Designing a minibinder for the bacterial Clp protease

An aspartate sits in a loop just before a strand in the target, the proteolytic subunit of the bacterial ATP-dependent Clp protease. Nearby lies a helix with a largely hydrophobic face. All structures and outcomes described here are computed, and none has been confirmed by experiment.

The target segment is: MSYVPIVIEPTSRGERAYDIYSRLLKERIIFVCSTVEDHMANLIVAQLLFLEAENPKKDIYIYINSPEEL

The starting design, an 81-residue minibinder, is: SEYLMKVRVQISDDESVALDIYKEDGKKNAFVRITRGDKTVEFNVPVDDPEELIRILRANGIPAAVILIFVELLSIFAVKR

Structure prediction before any mutation:
Amino acid sequence: MSYVPIVIEPTSRGERAYDIYSRLLKERIIFVCSTVEDHMANLIVAQLLFLEAENPKKDIYIYINSPEEL
Amino acid sequence: SEYLMKVRVQISDDESVALDIYKEDGKKNAFVRITRGDKTVEFNVPVDDPEELIRILRANGIPAAVILIFVELLSIFAVKR
């Protein structure tokens, strides 16, 4: 099981904790560090649809670091 | 035209692919831009023709991971209003 860093963001009502990937999603950034197979592709598409529903006219950024896989 | 989704994929330091799904005159199309260093390849495909998208992306050496994501998106937007 991989460790996912937690980041703390101050708010007017206290502190909010996010895993780093959820925090990046708030910035419309999807970071992919593992092999993209059917189930991973579906997860990525679900995130894309979520972001599209928020604002279809703004860019969504995907960073893939999986050069020789698939 | 009306943009339905705008995706930017960074594959490496100098390689990226952009996908814009848009609607024009009642038809949904996908505009694709592949950038490698200072070279750019651009094309449009109908959203309901994913085989053409696959053919062109494979011919341009785009990773299967990116192709899979883009084809799934086209499939979804082909049935979406």

The binder's first strand runs past that aspartate, target Asp59, and forms backbone hydrogen bonds with target Ile60, Ile62 and Ile64. Its second helix lies along the target's helix. Each candidate is made from and compared with the parent sequence, meaning the best design so far.

What happens on changing binder isoleucine 76 to valine, where the second helix rests on target Leu49? The mutation is computed to be neutral, and the parent sequence stays. Valine still reaches Leu49, so the extra carbon of isoleucine seems dispensable.

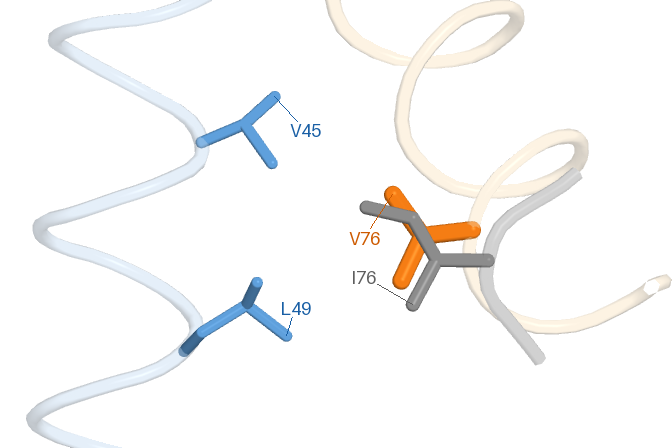
Isoleucine 76 to valine, with the old side chain gray, the new one orange, and target Val45 and Leu49 blue. Throughout, dashed lines are the polar contacts of just the one model drawn; a bond that most other predictions lack is treated as absent in the text.

How does valine 66 to serine fare, at a binder helix position that only grazes target Ile64? It is computed to be unfavorable. Serine grazes the same residue, but binder Met5 loses target Leu49 and binder Val7 loses target Leu48. A small polar side chain may unsettle the surrounding hydrophobic packing.

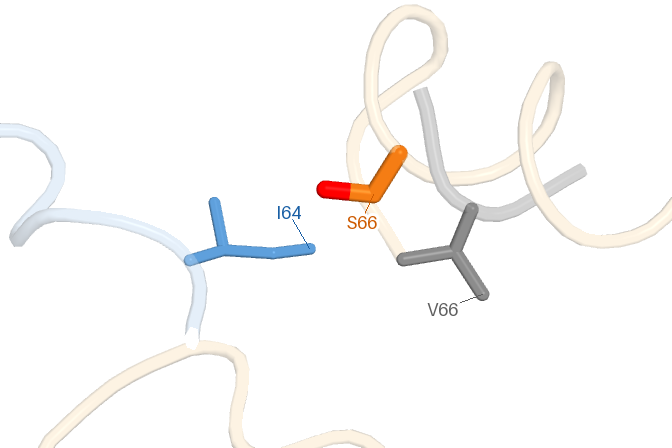
Valine 66 to serine, beside target Ile64.

Binder Val7, on the first strand, nestles against target Leu48 and Ile62, so what does valine 7 to methionine do? The computed effect is unfavorable. Methionine keeps both contacts, although binder Met5 parts from target Leu49. Compact, branched valine probably suits the strand and this space better than a long, flexible chain.

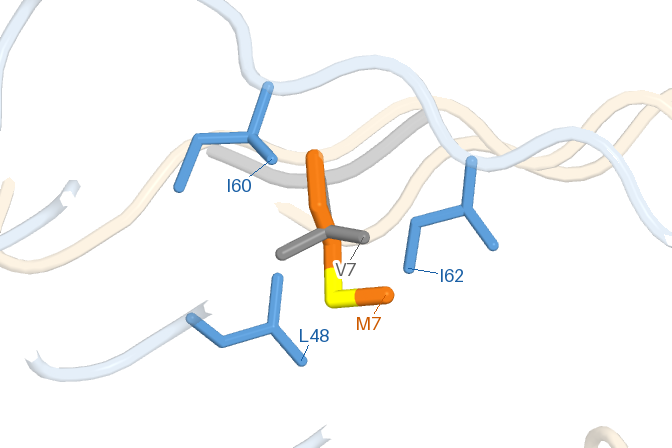
Valine 7 to methionine, among target Leu48, Ile60 and Ile62.

What about arginine 8 to isoleucine, where the binder strand lies against target Tyr61 and forms a salt bridge with target Asp59? This candidate is computed to be unfavorable. Isoleucine touches both residues and preserves the backbone pairing, but the bridge disappears and binder Asp20 now sits close to Asp59. Trading attraction for repulsion is the likely cost.

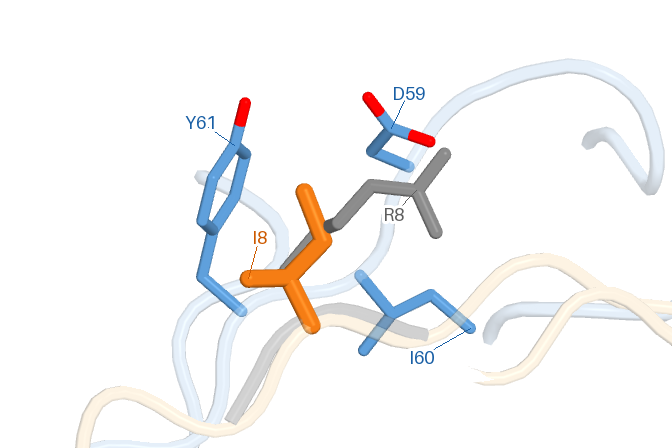
Arginine 8 to isoleucine, with target Asp59, Ile60 and Tyr61.

Does glutamate 2 to leucine matter, at a binder strand position with no lasting target contact? The change is computed to be neutral and is not kept. Leucine finds no steady partner either, which presumably explains the indifference.

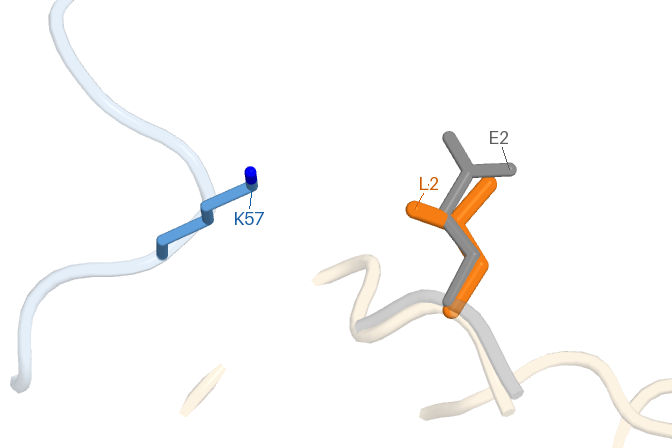
Glutamate 2 to leucine, shown with target Lys57.

What comes of combining proline 63 to lysine, alanine 64 to proline and lysine 80 to arginine in the binder? Neither Pro63, in a loop, nor Ala64, at the start of the second helix, has a steady target contact, while loop residue Lys80 pairs with target Glu52. Together the mutations are computed to be favorable, and all enter the parent sequence. Lys63 forms a salt bridge with target Glu69, Pro64 brushes that glutamate, and Arg80 maintains the bridge to Glu52. The added charge pair is a plausible reason, but no mutation can be credited alone.

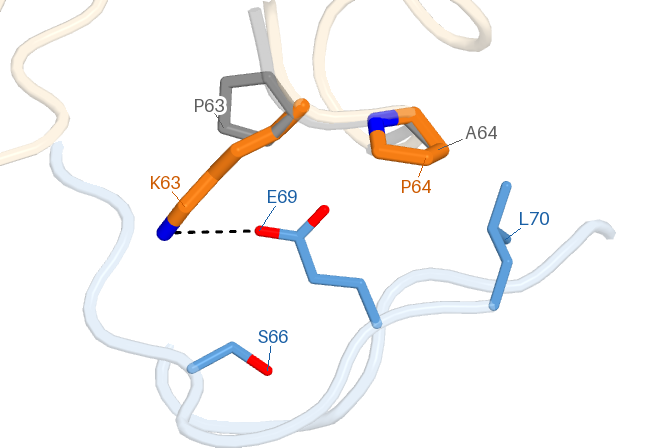
Proline 63 to lysine and alanine 64 to proline, near target Ser66, Glu69 and Leu70.

How does the binder respond to arginine 8 to isoleucine together with glutamate 72 to aspartate and isoleucine 76 to phenylalanine? Arg8 bridges to target Asp59, while the helix residues meet target Val45 and Leu49, respectively. The set is computed to be strongly unfavorable. Phe76 spans Val45 and Leu49, Asp72 hardly reaches the target helix, and neither Ile8 nor binder Lys6 bridges to Asp59. Lost charge pairing probably contributes, as with Ile8 alone, though the other mutations may share the cost.

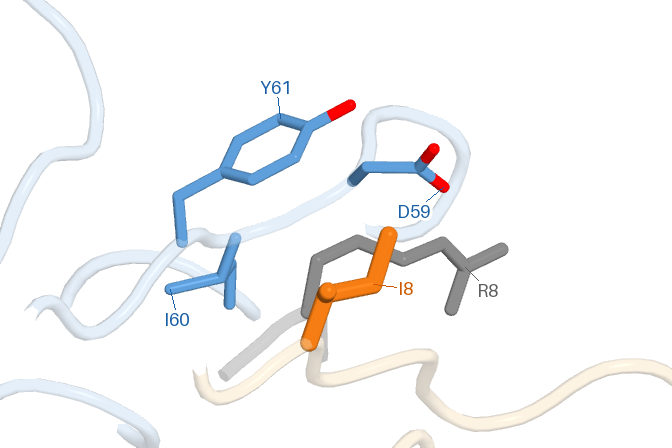
Arginine 8 to isoleucine within the combined candidate, with target Asp59, Ile60 and Tyr61.

What follows from lysine 6 to serine, where the binder strand touches target Lys57 and forms a salt bridge with target Asp59? The result is computed to be strongly unfavorable. Serine retains the backbone bond to target Ile60 and contacts Asp59, but offers it no opposite charge. This suggests that backbone pairing needs support from the side chain here.

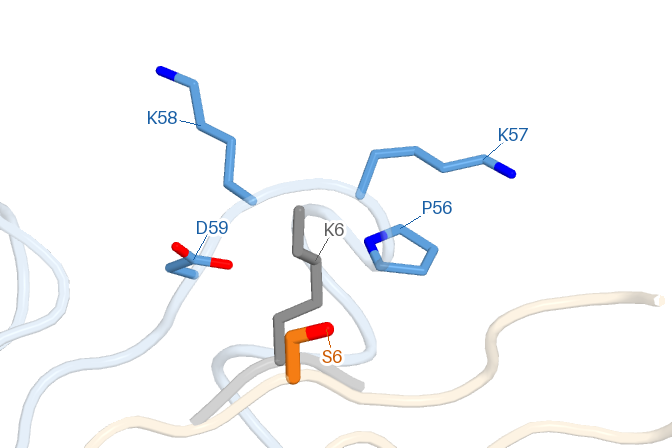
Lysine 6 to serine, beside the target loop from Pro56 to Asp59.

Binder Pro64 only brushes target Glu69, so how does proline 64 to lysine compare? It is computed to make little difference, and proline stays. Lysine merely skims target Glu68 without forming a salt bridge, so placing a positive charge near acidic residues is apparently not enough.

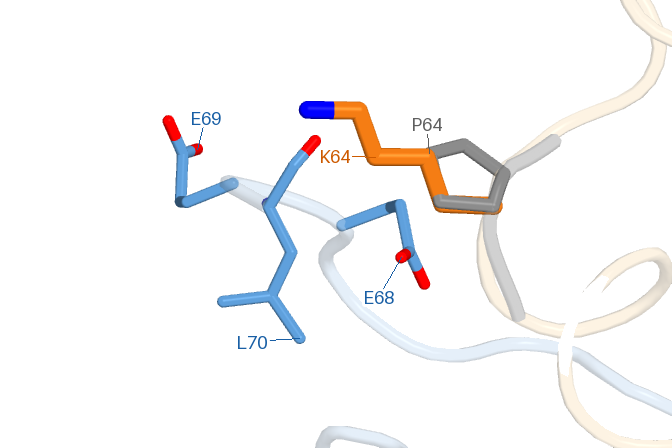
Proline 64 to lysine, near target Glu68, Glu69 and Leu70.

What is the effect of leucine 4 to isoleucine, at a binder strand position in faint contact with target Glu52 and Pro56? This mutation is computed to be strongly unfavorable. The binder can no longer be placed reliably on the target, so there are no trustworthy contacts to explain why so small a change costs so much.

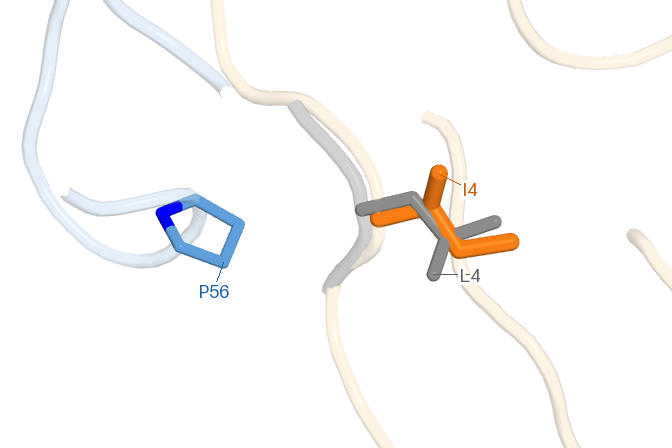
Leucine 4 to isoleucine near target Pro56, with the candidate laid onto the pose of the parent sequence.

Where the binder helix leans on target Glu52, what does phenylalanine 77 to histidine bring? The exchange is computed to be unfavorable. Histidine makes a hydrogen bond to Glu52, while binder Met5 loses target Leu49. The new bond may not repay the packing supplied by the larger, nonpolar ring.

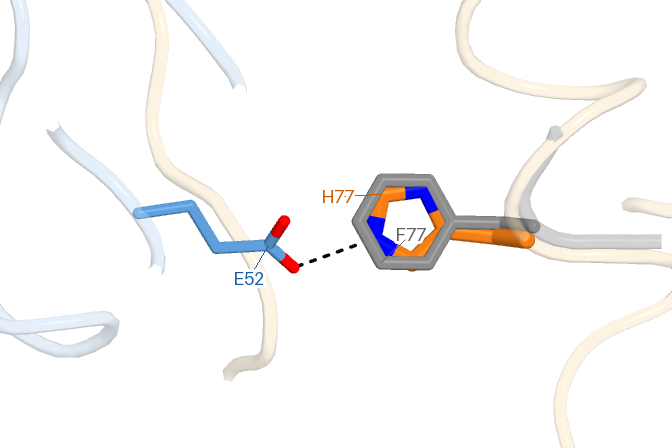
Phenylalanine 77 to histidine, next to target Glu52.

What if lysine 6 to arginine and glutamate 72 to phenylalanine accompany phenylalanine 77 to histidine? In the parent sequence, Lys6 meets target Lys57 and Asp59, Glu72 meets target Val45, and Phe77 meets target Glu52. The combination is computed to be strongly unfavorable. Arg6 keeps the salt bridge, Phe72 stays on Val45 and His77 bonds to Glu52, but contacts with target Glu37 and Leu49 are lost elsewhere. Histidine probably accounts for some of the decline, and the other effects cannot be separated.

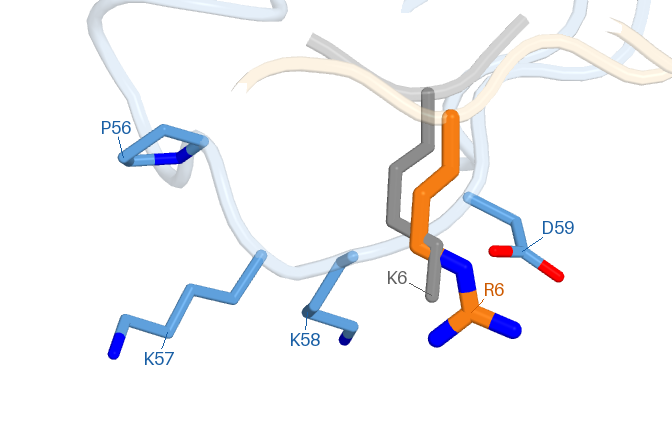
Lysine 6 to arginine, beside target Pro56, Lys57, Lys58 and Asp59.

How does valine 9 to histidine play out, where the binder strand sits against target Ile62 and Ile64? Its computed effect is strongly unfavorable. Histidine hydrogen bonds to the backbone of Ile64 and touches target Ser66, and the binder shifts, with its Lys6 gaining a backbone bond to Ile62. A bulkier polar ring appears to fit poorly in the original strand pairing.

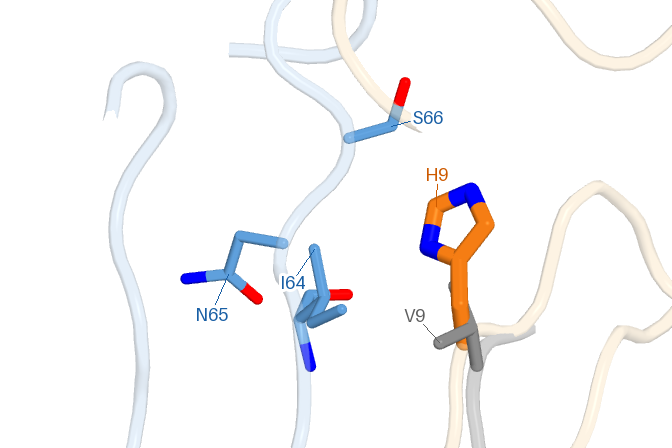
Valine 9 to histidine with target Ile64, Asn65 and Ser66, the old binder laid onto the new pose.

What results from valine 9 to glutamate, alanine 65 to proline and arginine 80 to histidine together? Binder Val9 contacts target Ile62 and Ile64, binder Ala65 rests on target Val36, and binder Arg80 pairs with target Glu52. The candidate is computed to be strongly unfavorable. Glu9 and Pro65 keep those neighbors, but His80 has no steady partner, and binder Gln10 loses its backbone bond to Ile64. A charge among isoleucines and a missing salt bridge could both contribute.

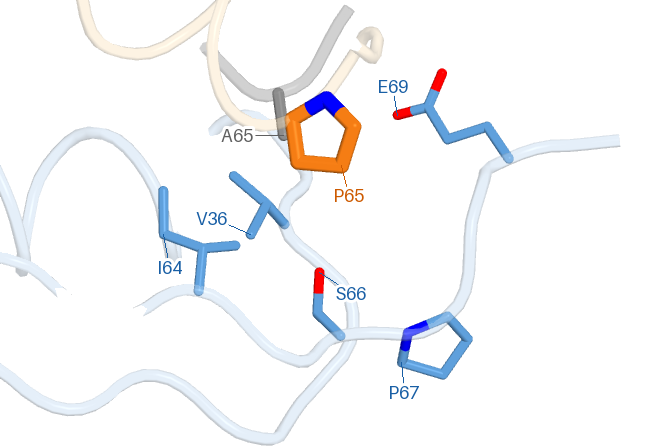
Alanine 65 to proline, with target Val36, Ile64, Ser66, Pro67 and Glu69.

Early in the binder strand, where Tyr3 just grazes target Pro56, what does tyrosine 3 to threonine do? It is computed to be favorable and joins the parent sequence. Threonine settles against target Lys57, and binder Ile69 gains contact with target Val36. A smaller residue well suited to strands may sit more comfortably beside the target loop.

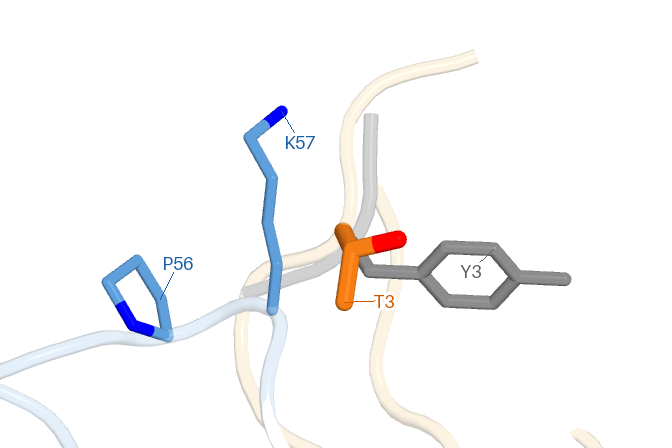
Tyrosine 3 to threonine, beside target Pro56 and Lys57.

What does glutamate 72 to lysine change, where the binder helix lies on target Val45? The charge reversal is computed to be favorable and is kept. Lysine rests against target Ala41 and Val45, hydrogen bonds to target Asn42 and forms a salt bridge with target Asp38. Its hydrocarbon stem likely suits the nonpolar surface, while its positive tip complements an aspartate that glutamate would repel.

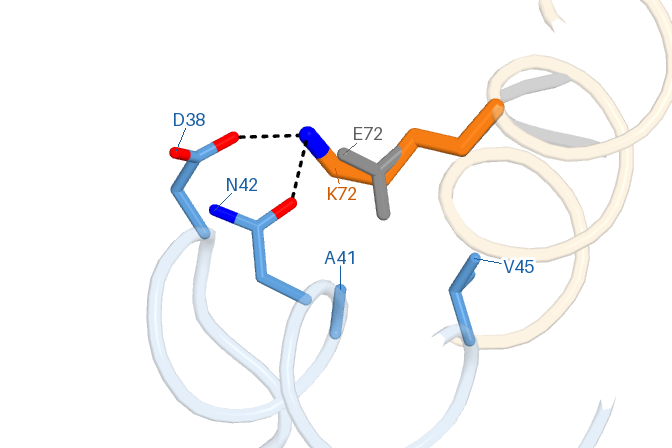
Glutamate 72 to lysine, with target Asp38, Ala41, Asn42 and Val45.

The best design carries Thr3, Lys63, Pro64, Lys72 and Arg80. It is computed to be far more favorable than the start, and its interface is predicted with confidence.

Its sequence is: SETLMKVRVQISDDESVALDIYKEDGKKNAFVRITRGDKTVEFNVPVDDPEELIRILRANGIKPAVILIFVKLLSIFAVRR

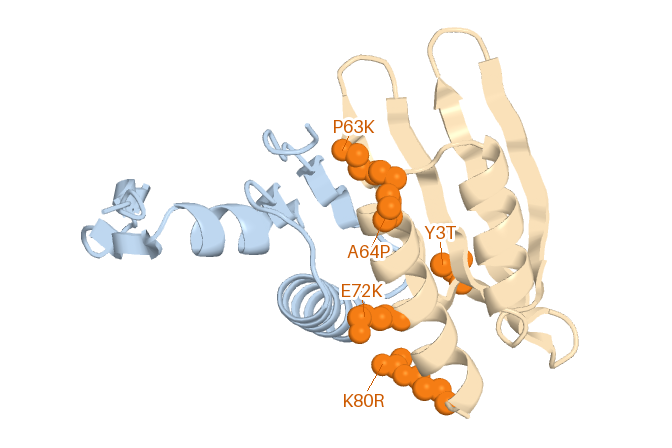
The whole final complex, with the target pale blue, the binder pale orange and side chains that differ from the start as orange spheres.

The predictions favor a binder that pairs with the target strand through the backbone of its residues 6, 8 and 10. Along that binder strand, positive Lys6 and Arg8 engage target Asp59, compact Val7 and Val9 fit against target Leu48, Ile62 and Ile64, and small Thr3 meets target Lys57. Nonpolar binder residues Met5, Leu68, Ile69, Leu73, Ile76 and Phe77 cover the target helix, with valine tolerated at 76. Around this core, the predictions favor long positive side chains that reach an acidic partner: binder Lys72 for target Asp38 and, on evidence from combined mutations only, binder Lys63 and Arg80 for target Glu69 and Glu52.

They argue against removing the binder's charge at 6 or 8, placing methionine at 7, introducing polar side chains at 9, 66 or 77, and replacing Leu4 with isoleucine. On this target, a new hydrogen bond is not predicted to make up for disturbed hydrophobic packing.